User: The target is a YdaS family helix-turn-helix protein from Burkholderiaceae, and the binder is an antibody Fv.

Target: MNTATHTTKNPAIADAICHFRSMTEMACALGLSGHQVIQDWVRRGVVPAEHCSKVEKLTGVPSEKLNSRVDWDFYRQSNRAPADSKEVV

Starting design: VH: QVQLQESGPGLVKPSETLSLTCTVSGGSISSGIYYWGWIRQPPGKGLEWIGSIDYSGRTYYNPSLKSRVTISVDTSKNQFSLKMNSMTAADTAVYYCARGMVILRGGRLYRRPYFFDYWGQGTLVTVSS VL: QSALTQPPSVSGAPGQRVAISCTGSSANVDGVFIVHWYQQLPRTAPKLLIYGNDKRLSGVPDRFSGSQSGTSASLVITGLQPEDEADYFCQSSDNINGAEVFGTGTKVTVL

The two are predicted to dock like this:
Amino acid sequence: MNTATHTTKNPAIADAICHFRSMTEMACALGLSGHQVIQDWVRRGVVPAEHCSKVEKLTGVPSEKLNSRVDWDFYRQSNRAPADSKEVV
Amino acid sequence: QVQLQESGPGLVKPSETLSLTCTVSGGSISSGIYYWGWIRQPPGKGLEWIGSIDYSGRTYYNPSLKSRVTISVDTSKNQFSLKMNSMTAADTAVYYCARGMVILRGGRLYRRPYFFDYWGQGTLVTVSS
Amino acid sequence: QSALTQPPSVSGAPGQRVAISCTGSSANVDGVFIVHWYQQLPRTAPKLLIYGNDKRLSGVPDRFSGSQSGTSASLVITGLQPEDEADYFCQSSDNINGAEVFGTGTKVTVL
Repeated sequence: MNTATHTTKNPAIADAICHFRSMTEMACALGLSGHQVIQDWVRRGVVPAEHCSKVEKLTGVPSEKLNSRVDWDFYRQSNRAPADSKEVV
Repeated sequence: QVQLQESGPGLVKPSETLSLTCTVSGGSISSGIYYWGWIRQPPGKGLEWIGSIDYSGRTYYNPSLKSRVTISVDTSKNQFSLKMNSMTAADTAVYYCARGMVILRGGRLYRRPYFFDYWGQGTLVTVSS
Repeated sequence: QSALTQPPSVSGAPGQRVAISCTGSSANVDGVFIVHWYQQLPRTAPKLLIYGNDKRLSGVPDRFSGSQSGTSASLVITGLQPEDEADYFCQSSDNINGAEVFGTGTKVTVL
């Protein structure tokens, strides 16, 4: 993968988009205002952190590839839901 | 081996409705994750996608034709159909039915663009008074 | 209509190389442009050759190859043979609205 420059495409974003019939359909599934938001993600080469988990859930594309600017190991460790450990006690 | 065959009238009067049926053999129209499409080709000209119906029953239409096109499926007869209203001489073409297949990449299905891997032989429809 | 643009014709002698371009419209987005290729022999239905930019369908000779860059794609025929004389169409989709779109078509003539 190329180092992130403004002229370099992110193939993970393309992979995510191709799971939908159109950018318009993807925008609707994500609750976005329009396909222009997704075109901006393609141009920038990054999905904003707040959208990465839903994109990953819908497409299976890892958040790490959608946004390499986030420390996902730290983010997931800090945001793990306590309910996932209920059966310990 | 999947085979597709178009059937319907070869001659339609102006302003009337074209009705075509595609019969699928060698496979079930309701099995798999396929698209069932209609494509036309005016004599000596290029291919124009009319519309498709997907495995969930959702229809997709060429925006330039959308107002006068309906595609439907009859799973009990293993058929899908095209109706096109308000025919004109410009609609004279060979009409093909075709099966659409999605790209499989990394164990995932990519919904678009799907490709047409099986085609019917085509049927000429002439619109003439 | 947002047809994909192809040259109307290309020609070559037997054994030569020909290339057919397919150029996306304003409805095609760099980074998500994927193209399929079809061969149509006279008075027959189109036949799929290449899907997903560069994947040959089983039974298609390896002298046919596809590539894609930006919002353009190319079908290359090397070792041109008389039976390759046909019309060739590219196909993709409107990346914004999802409509399927064919190219304008290219007649290949073998001299």

How does this design sit?

Reply: Every structure and binding effect here is predicted by computation rather than measured. Numbering is sequential along each chain.

Heavy CDR-H3 lies along target D15 and C18 through S22, while heavy Y35 and Y60 rest against target R21. Light CDR-L3 hydrogen-bonds to the backbone of target M23 and T24. Salt bridges join heavy R58 to target E25 and light D30 to target K9. Each candidate is compared with the working design, the best so far.

User: What happens with heavy Y110→L and light D30→T?

Reply: The pair is a predicted loss. Heavy Y110 hydrogen-bonds to target D15 and lies against D15 and C18. Leucine lacks its hydroxyl, and threonine lacks the charge that pairs with target K9. Either could matter, but the candidate has no reliable placement from which to read new contacts.

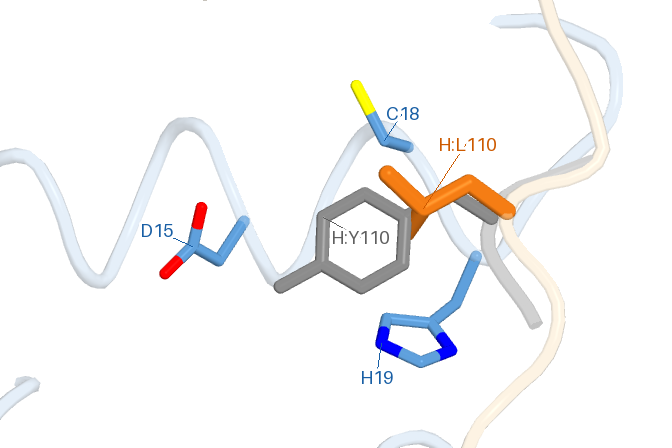
Heavy Y110→L beside target D15, C18 and H19, with the old side chain gray, the new one orange and target residues blue. Here and below, any dashes link polar atoms that lie close in one sampled model; the description keeps to bonds found in a majority of the models.

User: And light V32→R with light I96→S?

Reply: This candidate is predicted to bind worse. Light V32 nestles against target A14 and I17, and light I96 against target H35. A long cation and a small polar residue probably replace that packing poorly, though their positions are uncertain.

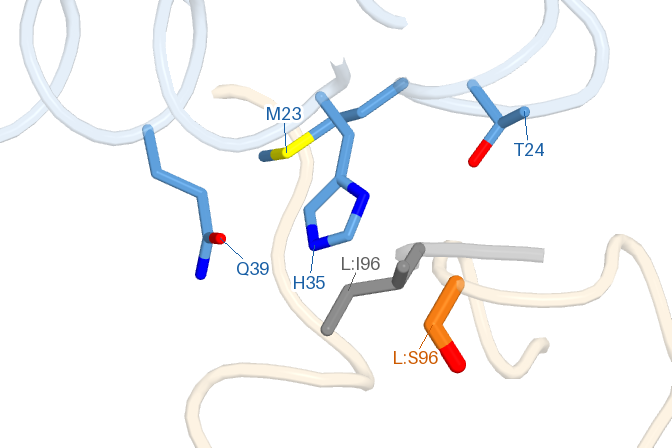
Light I96→S, overlaid on the earlier pose, near target M23, T24 and H35.

User: What about heavy Y110→D and light G31→K?

Reply: Together they are predicted to be deleterious. Aspartate would put negative charge beside acidic target D15, while light G31 grazes target K9, where lysine would add positive charge. Repulsion is plausible at both sites, but no clear binding arrangement emerges.

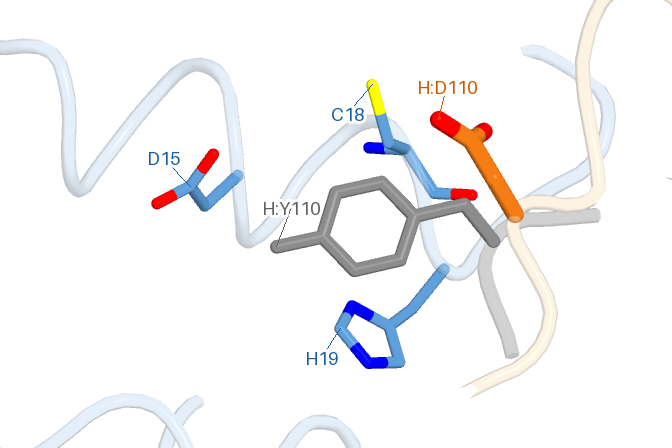
Heavy Y110→D near target D15, C18 and H19.

User: How do heavy R111→Y and light I96→S fare?

Reply: They give a predicted loss. Heavy R111 bonds backbone to backbone with target C18 and leans on target H19 and F20; light I96 bonds similarly with target T24. New side chains might unsettle these loop contacts, although the modelled complex is too uncertain to tell.

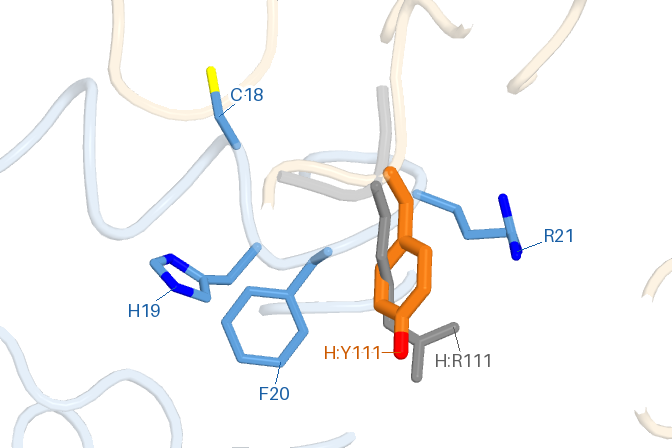
Heavy R111→Y, overlaid on the earlier pose, beside target C18 through R21.

User: What do heavy R58→F and heavy R108→E do?

Reply: Predicted binding is worse. Phenylalanine cannot keep the CDR-H2 salt bridge to target E25. Heavy R108 touches target H19 and donates a hydrogen bond to the target G60 backbone, which a glutamate side chain cannot do. Without a dependable pose, both explanations remain inferences.

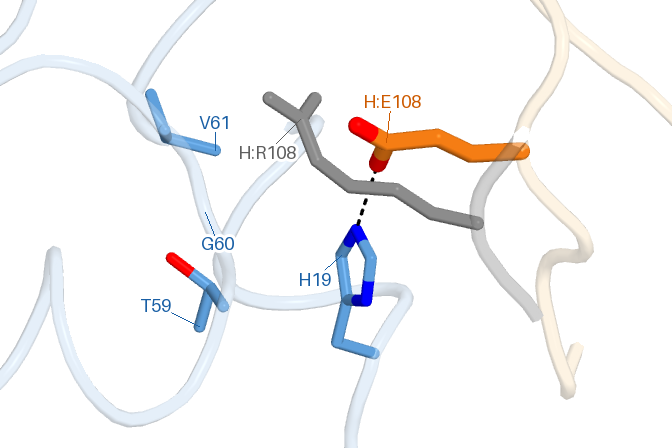
Heavy R108→E near target H19, G60 and V61.

User: And heavy Y35→F with heavy Y60→G?

Reply: That combination is predicted to be deleterious. Both tyrosines, in CDR-H1 and CDR-H2, contact target R21. Phenylalanine keeps a ring, whereas glycine removes one and may loosen the loop. The new contacts are unresolved, and the starting sequence remains the working design.

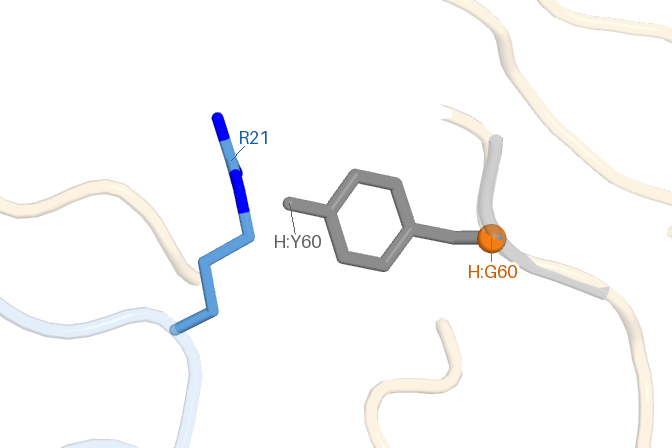
Heavy Y60→G, overlaid on the earlier pose, beside target R21.

User: What about heavy R112→L and light N97→D?

Reply: This is a large predicted gain, and both swaps enter the working design. Heavy R112 contacts target F20 through S22 and hydrogen-bonds to the backbone there; leucine simply rests against target R21. Light N97 only brushes target S22 and T24, whereas aspartate hydrogen-bonds to T24.

Elsewhere, heavy R108 gains a hydrogen bond to target H19 and light D30 meets target T8, while heavy R111 loses its backbone bond to target C18 and its packing against H19. Less positive charge around target R21 may help, as may the new bonds, but neither swap can be credited alone.

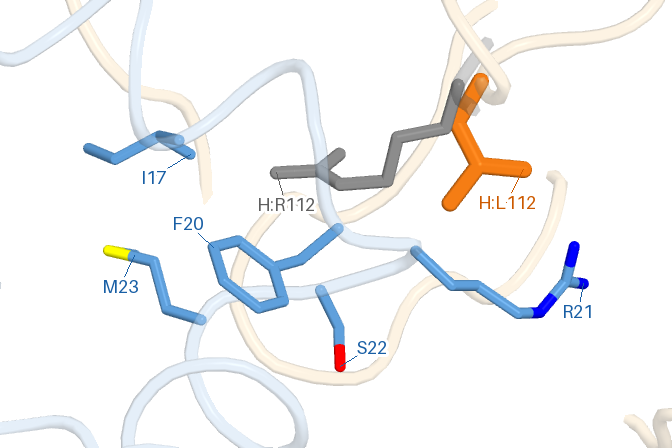
Heavy R112→L beside target F20, R21 and S22.

User: How do heavy Y110→R and heavy D117→A compare with that?

Reply: The candidate is predicted to bind much worse. Arginine could in principle pair with target D15, but it gives up the ring against target C18. Heavy D117 has no stable target contact, so any effect may come through CDR-H3 shape. No trustworthy pose settles the cause.

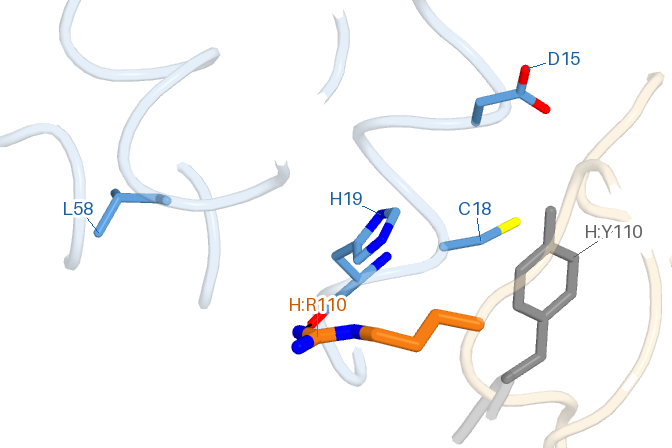
Heavy Y110→R near target D15, C18 and H19.

User: And heavy Y60→L with light G98→L?

Reply: A large predicted loss follows. Both original residues engage target R21, heavy Y60 through packing and light G98 through a backbone hydrogen bond. Losing the ring and crowding the glycine site could disrupt this arrangement, though the candidate cannot be placed reliably.

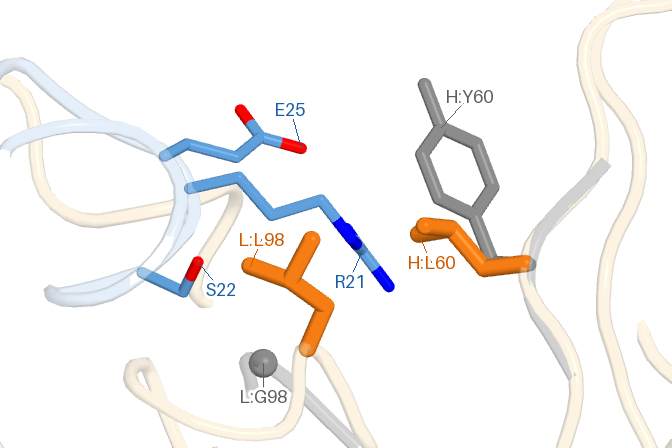
Light G98→L and heavy Y60→L, overlaid on the earlier pose, near target R21, S22 and E25.

User: What happens with light V29→F and light N95→V?

Reply: The pair is predicted to be beneficial, and both swaps carry forward. Light V95 keeps the backbone bond to target M23 and adds packing against it, a reasonable match of nonpolar side chains. Light V29 touches target M23 and V42, but phenylalanine makes no lasting contact.

The pose also shifts. Heavy Y35 and Y110 regain packing against target R21 and D15, respectively; heavy R108 trades target D15 and H19 for the G60 backbone; and light D30 leaves target T8. The gain may reflect the valine, the shift or both.

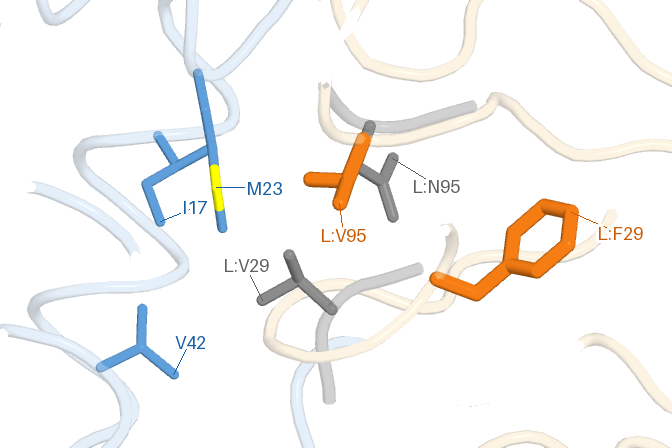
Light N95→V and V29→F near target I17, M23 and V42.

User: What do heavy Y60→R and light S93→R do?

Reply: They are predicted to be strongly deleterious. Heavy R60 still touches target R21 but brings like charges together. Light S93 hardly reaches that residue, while arginine hydrogen-bonds to its backbone. The binder moves, losing heavy Y35 packing and the bonds from heavy R108 and R111 to the target G60 and H19 backbones. Charge crowding plausibly outweighs the new bond.

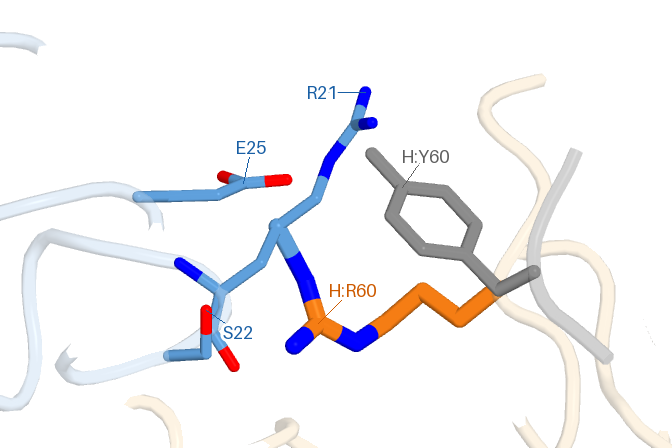
Heavy Y60→R beside target R21, S22 and E25.

User: How about heavy Y110→H and light V32→T?

Reply: Predicted binding is much worse. Histidine stays against target C18 but loses the hydrogen bond and packing with target D15. Threonine keeps valine's contacts with target A14 and C18 but loses I17. A shorter ring and a more polar side chain both seem to fit this helix less well.

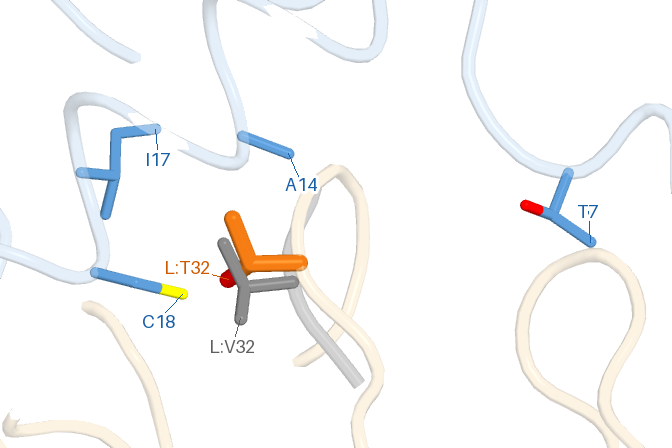
Light V32→T near target A14, I17 and C18.

User: And heavy L112→D with light D97→Q?

Reply: These swaps bring a large predicted loss. Aspartate replaces the leucine lying against target R21, suggesting that opposite charge may not substitute for nonpolar packing. Light D97 now only skims target S22, so contacts say little about its role, and the new pose is uncertain.

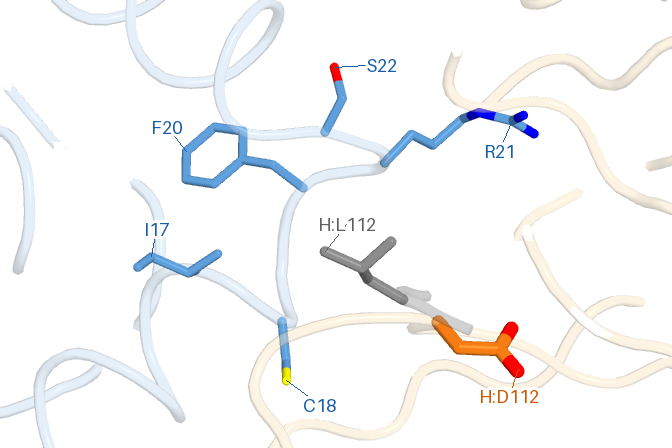
Heavy L112→D beside target F20, R21 and S22.

User: What about light A27→H and light I96→N?

Reply: This candidate is predicted to bind far worse. Light A27 scarcely meets target Q39, and histidine adds bulk there. Asparagine puts a polar amide where light I96 meets target H35. Poorer packing would also fit the serine candidates, but each has a second swap and lacks a reliable pose.

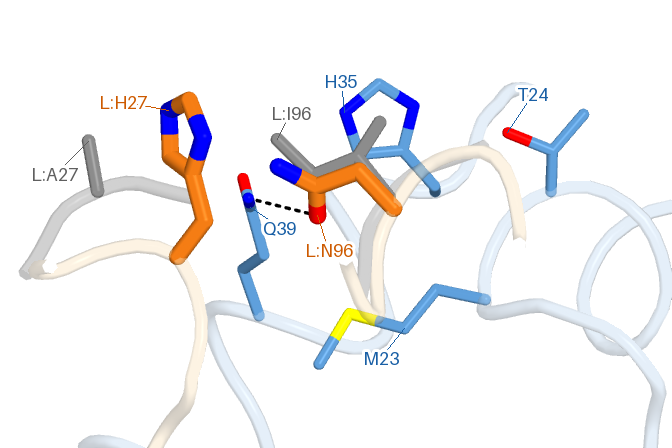
Light I96→N and A27→H near target T24, H35 and Q39.

User: How do heavy Y35→K and heavy Y110→H fare?

Reply: The result is a large predicted loss. Lysine only grazes target R21, where tyrosine fits closely. Histidine retains packing with target D15 and C18 but lacks the hydrogen bond. The pose shifts, and heavy R111 loses its backbone bond to target R21. Either tyrosine's removal could contribute.

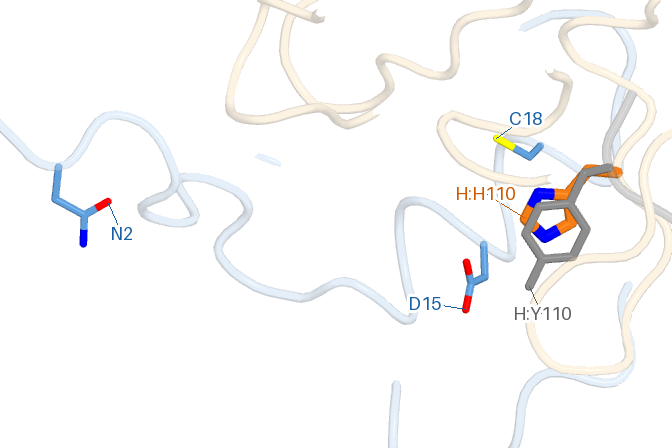
Heavy Y110→H near target N2, D15 and C18.

User: Which design comes out best overall?

Reply: The one carrying heavy R112→L and light V29→F, N95→V and N97→D. It is predicted to bind far better than the start, with a confidently modelled interface.

Final design: VH: QVQLQESGPGLVKPSETLSLTCTVSGGSISSGIYYWGWIRQPPGKGLEWIGSIDYSGRTYYNPSLKSRVTISVDTSKNQFSLKMNSMTAADTAVYYCARGMVILRGGRLYRLPYFFDYWGQGTLVTVSS VL: QSALTQPPSVSGAPGQRVAISCTGSSANFDGVFIVHWYQQLPRTAPKLLIYGNDKRLSGVPDRFSGSQSGTSASLVITGLQPEDEADYFCQSSDVIDGAEVFGTGTKVTVL

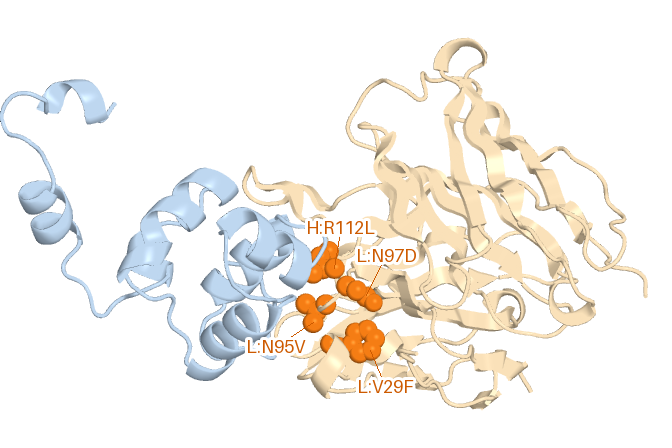
The whole final complex, with the target pale blue, the binder pale orange and side chains that differ from the start as orange spheres.

User: What does this target want from a binder?

Reply: The predictions favor surrounding target R21 with aromatic heavy Y35, Y60 and Y114, nonpolar heavy L112, the light G98 backbone and a salt bridge from light E100. Along target A14 through C18, they favor heavy Y110, with both ring and hydroxyl, and small, nonpolar light V32.

Branched, nonpolar light V95 and I96 suit target M23 and H35 while making backbone bonds to target M23 and T24. Heavy R58 supplies the charge for target E25, and heavy R108 and R111 hold the target backbone.

The predictions disfavor extra positive charge or lost rings around target R21, replacing heavy Y110, and polar residues at heavy 112 or light 32 and 96. Because every candidate pairs two swaps, these preferences for single positions remain inferences.